User: What surface does the binder cover on this target, a four-helix bundle protein from Lachnospiraceae?

Target: MPEEKQKSTPKFTYGNNYRRTRRETQFDTLDMAVSLKHKVSVYVMNDRYVPKRWRYINGKPAIDYARAIRDCISDSNDIFLNKEQTPERLSARALLQEKALSYCNKLQLQLMDIIAECEGATDDNMREVTDLLSDLIGKIIKWNKSDNDRISK

Starting minibinder: PSEEIKALGSKKYIRAFRRGELSREEMKELLEKHEPVLKEHAKDRSSSGWFARALAKNIKLKLS

The predicted pose of the binder on its target:
């Protein structure tokens, strides 16, 4: 009984907020990560932004980091947050969220390298990518906090 | 974004940092000069704002 109630307090579960939070967490974060990987791919495959001579060195790593973010989010989401989960699986779910944030930082550094090394890459033309990455980081942080509230004690 | 945020998030400063062209003293001076404006404009969602905050964060890490 006590171990099943691992949240610090029961969530206030009236209506719309509970449903919106659950729906948002379940789909929006992963959808955003999928979109980020697509936007990064489109950006670095544009020769005006990232010339072919830089594509392997600078372009591919950016795509790889965006893919890793998506994959960590997907894998974390596949570990369901319910009373049947062991502490080990709940820790694995949270670790994947932390790894997703770590890959977001690596993507940030890689985008700075692209800006530094590719003449056609500018902060202005990278706006869709940086906006989406910023929003995704916020979503992951909120998702982790929401999970902690549901699990905690 | 403010003109100071645009300058800090510009290709010039990002390039200098990533190429290792900033001395330790220059990095300290950049933070001291610009960190107050970054805090004032923490909600700036422009790409210049994003890169300015990224630059400051990574300079702090390198100095620590």
């Amino acid at each position: 009984m006590p171990e099943e109630k691992q949240k610090s307090t029961p969530k206030f579960t009236y209506g719309n907020n509970y449903r919106r939070t659950r729906r948002e967490t379940q789909f929006d974060t992963l959808d955003m990560a999928v979109s980020l990987k697509h936007k990064v791919s489109v950006y670095v495959m544009n020769d005006r932004y990232v010339p072919k001579r830089w594509r392997y060195i600078n372009g591919k790593p950016a795509i790889d980091y965006a893919r890793a973010i998506r994959d960590c989010i997907s894998d974390s989401n596949d570990i369901f947050l319910n009373k049947e989960q062991t502490p080990e699986r709940l820790s694995a779910r949270a670790l994947l969220q932390e790894k997703a944030l770590s890959y977001c930082n690596k993507l940030q550094l890689q985008l700075m390298d692209i800006i530094a090394e590719c003449e056609g890459a500018t902060d202005d033309n990278m706006r869709e990518v940086t906006d989406l990455l910023s929003d995704l980081i916020g979503k992951i942080i909120k998702w982790n906090k929401s999970d902690n509230d549901r699990i905690s004690k | 974004p403010s003109e100071e945020i645009k300058a800090l998030g510009s290709k010039k400063y990002i390039r200098a940092f990533r190429r290792g062209e900033l001395s330790r003293e220059e990095m300290k001076e950049l933070l001291e000069k610009h960190e107050p404006v970054l805090k004032e404009h923490a909600k700036d969602r422009s790409s210049s704002g994003w890169f300015a905050r990224a630059l400051a964060k990574n300079i702090k890490l390198k100095l620590s």

Expert: It covers two helices and the loop between them, with a hydrophobic patch around the target's Met112 and Ile115 and acidic residues at the rim. Residues numbered above 100 are the target's, and the rest are the binder's. All structures and outcomes here are computed, not measured, with each effect judged by comparing predicted interfaces.

User: Phe51 sits against Leu111, Met112, Ile115, Asp123, Met126 and Thr130, while Asn58, also on the binder's fourth helix, grazes Gln108, Leu109 and Met112. True or false: with Phe51→Tyr/Asn58→Arg, the binder no longer binds as well.

Expert: True, it is predicted to bind less well, with no reliable placement on the target. A hydroxyl may be unwelcome in that largely nonpolar pocket, though the arginine could contribute. The start remains the working design.

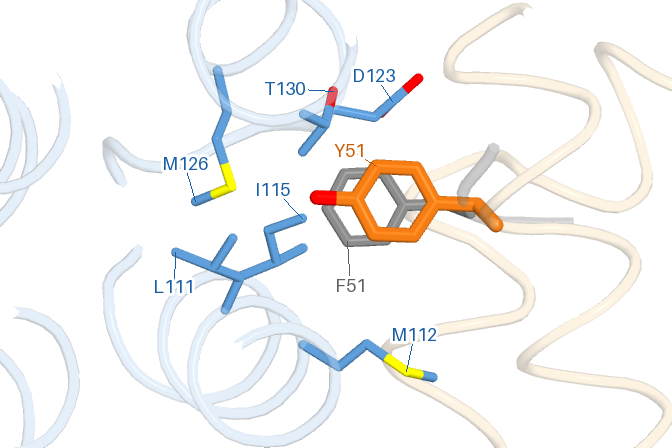
Phe51→Tyr near Leu111, Met112, Ile115 and Met126, with the old side chain gray, the new one orange and target residues blue. Each close-up shows one of several predicted models, with close polar atoms joined by dashes; the discussion ignores those that don't recur across predictions.

User: Gly9, on the first helix, brushes Asp123, and Leu61 has no lasting target contact. Gly9→Ser/Leu61→Lys: keep or toss?

Expert: Keep; predicted binding improves greatly, making this the working design. Ser9 hydrogen-bonds to Asp123, a plausible source of the gain, although Lys61, still off the interface, may help indirectly. Arg19 also gains a salt bridge to Glu117, while Phe17 loosens from Met112 and Arg18 from Ala116.

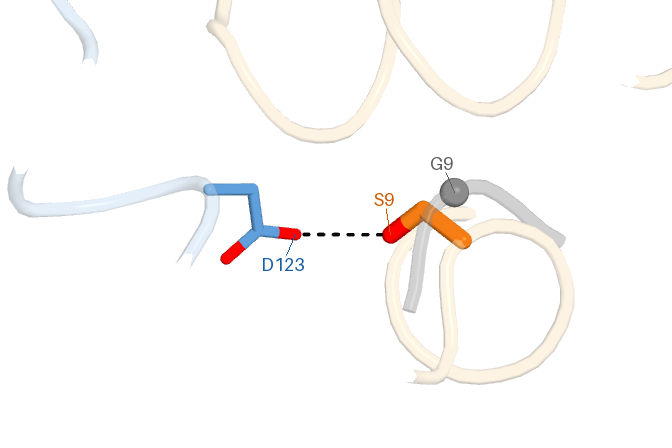
Gly9→Ser beside Asp123.

User: Would Arg19→Lys/Phe51→Tyr, changing that second-helix salt bridge and the pocket residue, bind less well than the working design?

Expert: Yes, far less well in the prediction, which finds no convincing pose. Lysine preserves the charge, so suspicion falls again on tyrosine, though it is not tested alone.

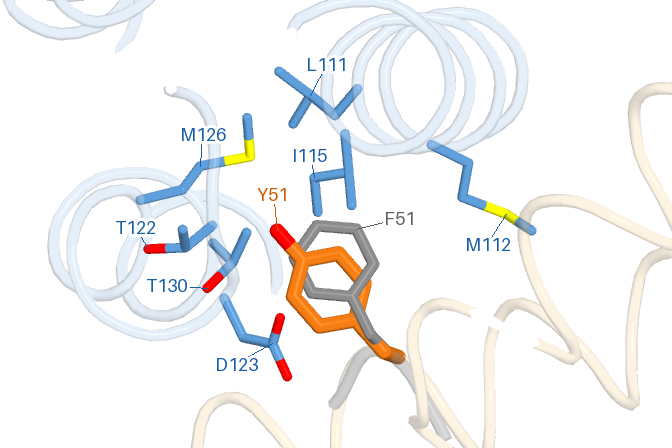
Phe51→Tyr amid Leu111, Ile115, Asp123 and Met126.

User: Ser9 hydrogen-bonds to Asp123, and Lys57 to Gln108. True or false: Ser9→Gln/Lys57→Tyr weakens binding.

Expert: True, predicted binding drops sharply and the pose becomes uncertain. Both replacements can form hydrogen bonds, but their size and shape may not suit these partners.

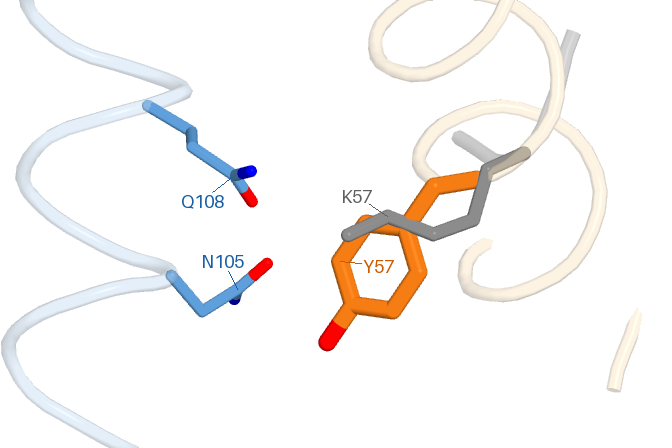
Lys57→Tyr near Asn105 and Gln108.

User: Ser47 hydrogen-bonds to Thr130 and the backbone of Asp123, Phe51 fills its pocket, and Ala54 rests on Gln108. Keep or toss Ser47→Arg/Phe51→Gln/Ala54→Asn?

Expert: Toss; binding is expected to be much worse, and no dependable complex emerges. Enlarging two small contact residues while making the central ring polar probably spoils the fourth helix's fit.

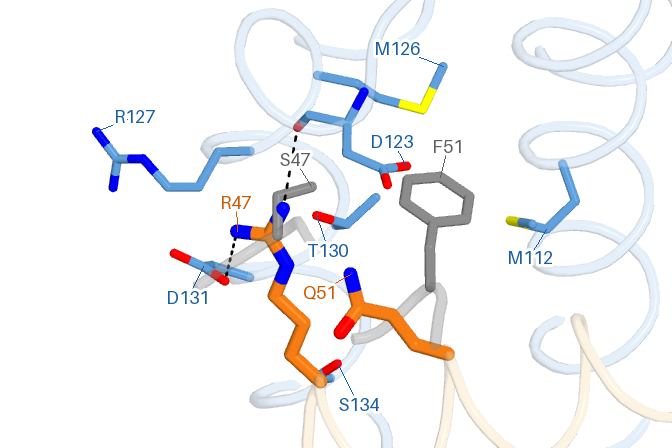
Phe51→Gln/Ser47→Arg near Met112, Asp123, Arg127 and Thr130.

User: Phe17 skims Met112, and Leu55 presses against it. Would Phe17→His/Leu55→Phe bind less well?

Expert: Yes, much less well, according to a prediction that cannot settle on a pose. A rigid ring at 55 may crowd Met112, or histidine may weaken the surrounding hydrophobic packing.

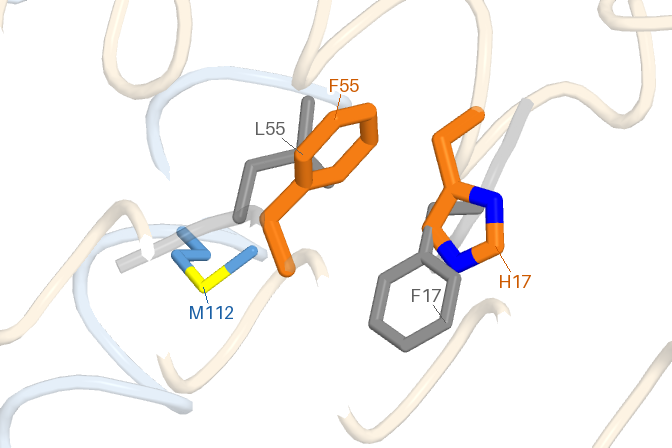
Leu55→Phe/Phe17→His around Met112.

User: Lys43, in a loop, has no regular target partner, and Trp50 lies on Gln108, Thr130 and Leu133. True or false: Lys43→Asp/Trp50→Phe binds less well.

Expert: False; it is predicted to bind better and becomes the working design. Phe50 touches the same residues and Asp43 stays clear of the target, so the contacts don't explain the gain. The smaller ring evidently suffices.

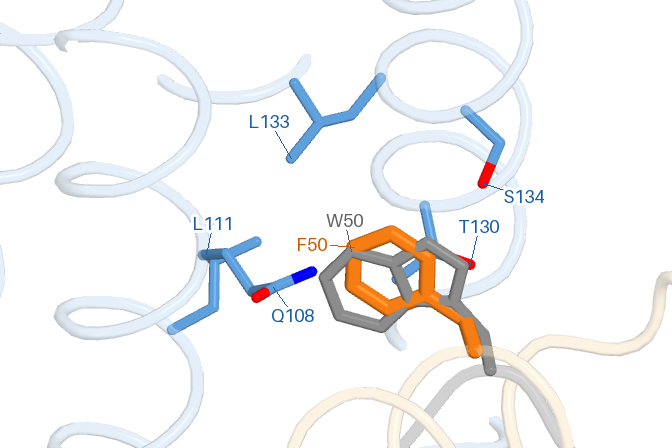
Trp50→Phe beside Gln108, Thr130 and Leu133.

User: Arg19 pairs with Glu117, Arg53 has no stable target contact, and Ala54 meets Gln108. Arg19→His/Arg53→Asn/Ala54→Leu: keep or toss?

Expert: Toss; modelled binding worsens greatly. His19 trades the salt bridge for a hydrogen bond and packing with Glu117, and Asn53 makes no lasting contact. Leu54 additionally reaches Met112, but Lys57 loses its bond to Gln108, perhaps because leucine needs too much room.

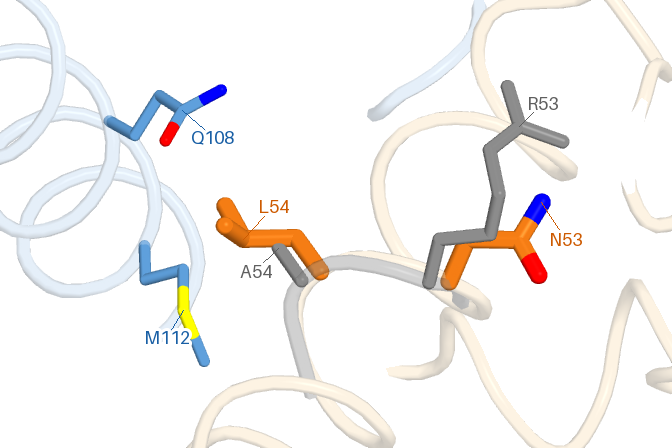
Ala54→Leu/Arg53→Asn near Gln108 and Met112.

User: Would Arg19→His/Asn58→Gln bind less well? It alters the Glu117 partner and the light touch on Gln108, Leu109 and Met112.

Expert: Yes, predicted binding is weaker. Gln58 settles against Leu109 and His19 again hydrogen-bonds to Glu117, while Arg45 loses its salt bridge to Asp135. Giving up charge pairs may cost more than the added packing returns.

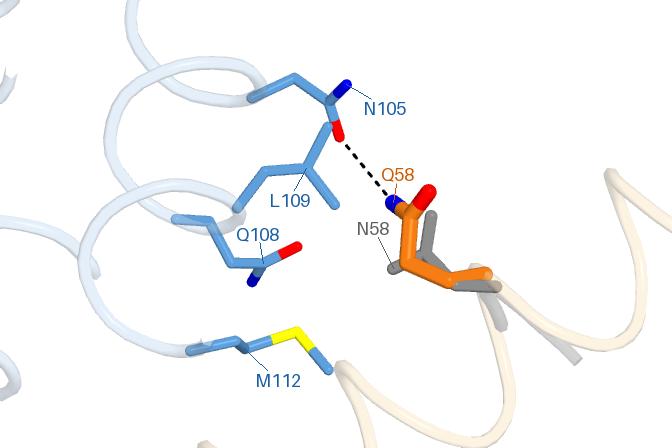
Asn58→Gln near Asn105, Gln108, Leu109 and Met112.

User: Loop residue Arg45 pairs with Asp135, while Leu30, on the third helix, and terminal Ser64 have no steady partners on the target. True or false: Leu30→Ile/Arg45→Lys/Ser64→Ala weakens binding.

Expert: False; predicted binding improves, and this mutant is now the working design. Lys45 only grazes Asp131, the other two stay off the interface, and Lys11 loses its packing on Ile115. These contacts leave the gain unexplained, but the Asp135 salt bridge appears dispensable.

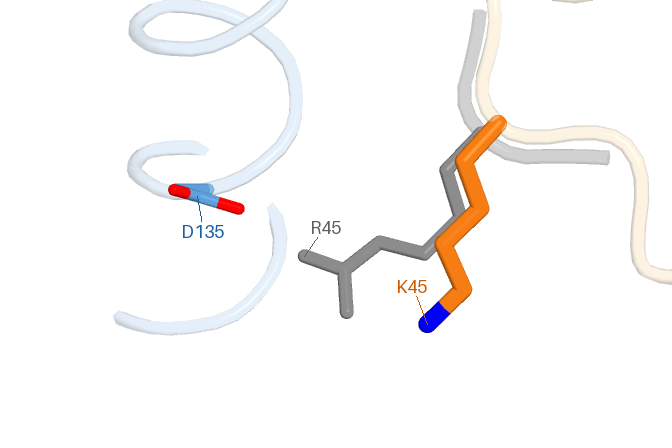
Arg45→Lys near Asp135.

User: Lys45 brushes Asp131, Ser47 nestles among Asp123, Arg127 and Thr130, and Leu55 touches Met112. Keep or toss Lys45→Arg/Ser47→Lys/Leu55→Ile?

Expert: Toss; computed binding is far worse. Arg45 finds no steady partner, Ile55 still meets Met112, and Phe17 regains it. Lys47 lies against Arg127 without serine's hydrogen bonds. Ser9 and Ser48 both lose Asp123, and Arg19 loses Glu117, suggesting that a long side chain at 47 disrupts the polar network.

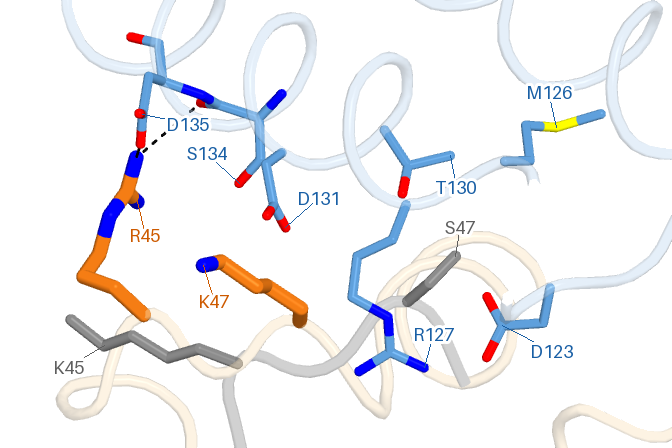
Ser47→Lys/Lys45→Arg near Asp123, Arg127, Thr130 and Asp131.

User: Arg18 pairs with Asp113 and lies over Leu109 and Met112. Phe50 covers Gln108, Thr130, Leu133 and Ser134, next to Phe51 in its pocket. Would Arg18→Lys/Phe50→Tyr/Phe51→Tyr bind less well?

Expert: Yes, far less well by prediction, with no trustworthy pose. Burying hydroxyls without good partners is a likely cost, consistent with the other Tyr51 mutants, though the shorter lysine may also matter.

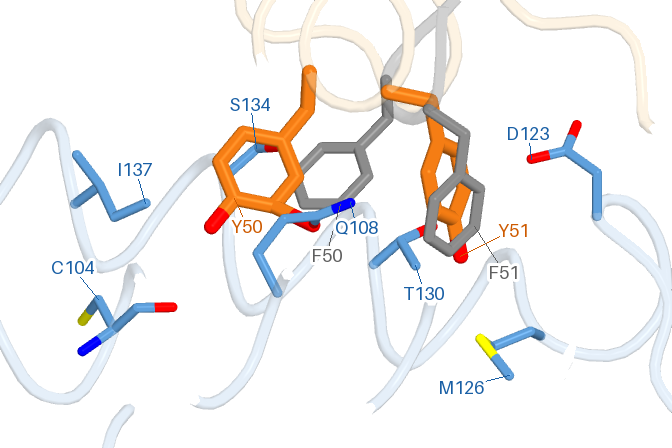
Phe51→Tyr/Phe50→Tyr near Gln108, Asp123, Met126, Thr130 and Ser134.

User: Arg15 hydrogen-bonds to the backbone of Ala116, Arg19 pairs with Glu117, and Asn58 now rests on Leu109. True or false: Arg15→Leu/Arg19→Gly/Asn58→Leu weakens binding.

Expert: True, predicted binding falls steeply and the placement is unreliable. Two positive charges disappear from beside the acidic rim, and glycine may destabilize the second helix. That obscures any effect of Leu58.

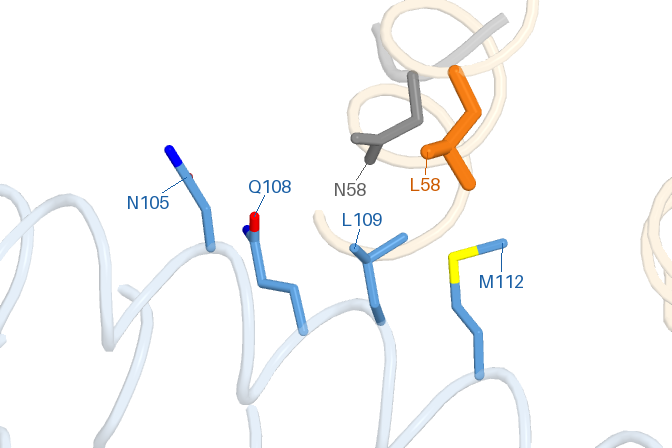
Asn58→Leu near Asn105, Gln108, Leu109 and Met112.

User: Phe50 spans Gln108, Thr130, Leu133 and Ser134, and Leu55 contacts Met112. Phe50→Ser/Leu55→Trp: keep or toss?

Expert: Toss; binding is expected to worsen greatly, and no clear pose remains. Serine probably leaves a gap where either phenylalanine or tryptophan can pack, while tryptophan at 55 may be too bulky.

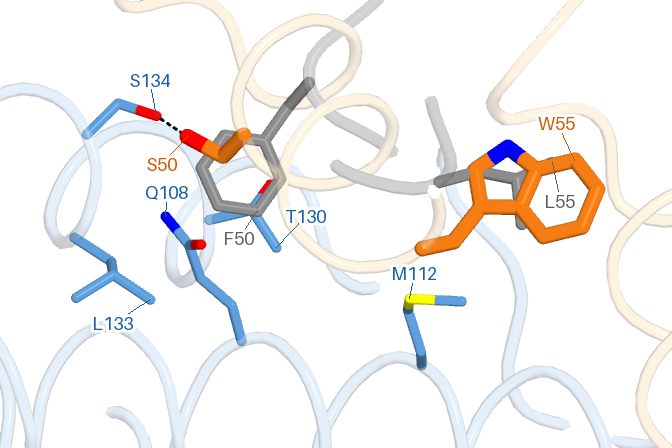
Phe50→Ser/Leu55→Trp near Gln108, Met112, Thr130 and Leu133.

User: Ser9 bonds to Asp123, and Asn58 touches Leu109. Would Ser9→Gly/Asn58→His bind less well?

Expert: Yes, the prediction is for weaker binding. His58 packs against Asn105 and Leu109 and hydrogen-bonds to Gln108, while Lys11 regains Ile115 and Phe17 regains Met112. However, Gly9 lets go of Asp123. That supports a role for serine without separating it from the histidine's effect.

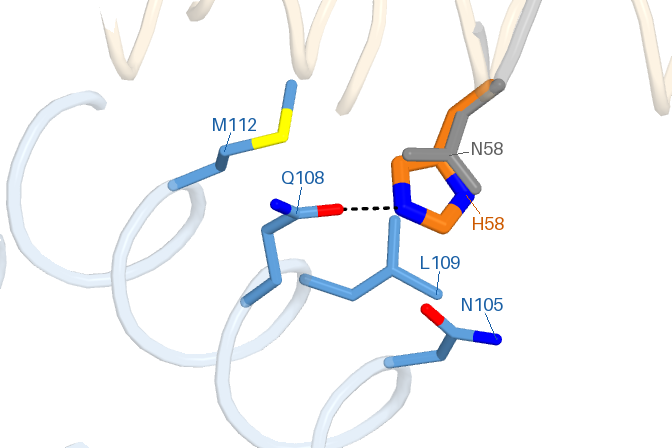
Ser9→Gly's companion substitution, Asn58→His, near Asn105, Gln108 and Leu109.

User: Arg18 forms a salt bridge with Asp113, and Ser47 bonds to Asp123 and Thr130. True or false: Arg18→Glu/Ser47→Leu binds less well.

Expert: True, it is predicted to bind far less well and cannot be placed with confidence. Glutamate would likely repel Asp113, and leucine adds bulk while removing serine's hydroxyl.

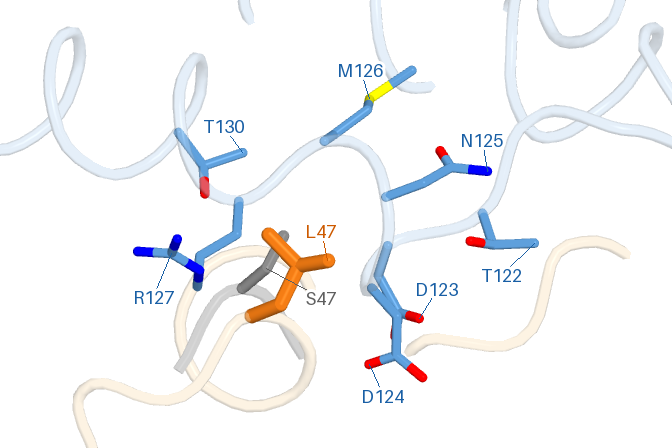
Ser47→Leu overlaid on the working design's pose, near Asp123, Arg127 and Thr130.

User: Which design comes out best, and what does this target want?

Expert: The best carries Gly9→Ser/Leu30→Ile/Lys43→Asp/Arg45→Lys/Trp50→Phe/Leu61→Lys/Ser64→Ala. It has a confidently modelled interface and is predicted to bind far better than the start.

Final design: PSEEIKALSSKKYIRAFRRGELSREEMKEILEKHEPVLKEHADDKSSSGFFARALAKNIKKKLA

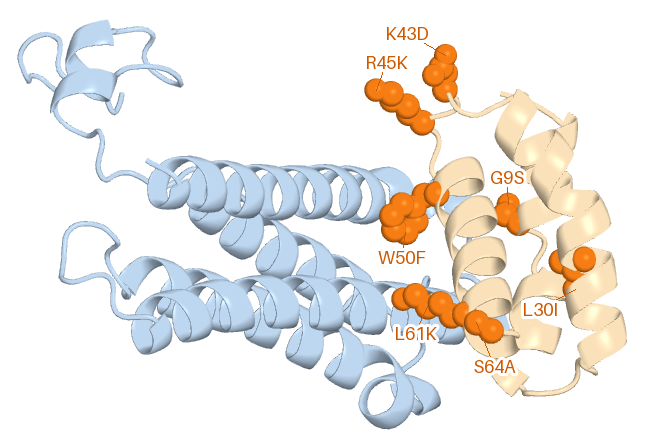
The final complex, with the target pale blue, the binder pale orange and side chains that differ from the start as orange spheres.

Since substitutions always come in groups, individual preferences are inferences. The predictions favor a hydrophobic center, with Phe51 in the pocket lined by Leu111, Met112, Ile115 and Met126, Phe50 against Thr130 and Leu133, and Ile14 and Leu55 on Met112. Around it they favor small serines at 9, 47 and 48 bonding to Asp123, and a compact Ala54 beside Gln108.

At the rim, they favor Arg18 and Arg19 paired with Asp113 and Glu117, Lys11 and Arg15 bonding to the target's backbone, and Lys57 reaching Asn105 and Gln108. They argue against polar groups at 51, larger residues at 47 or 54, aromatic rings at 55 and losing the second helix's arginines. Extra contacts at 54 or 58 are no assurance of better predicted binding.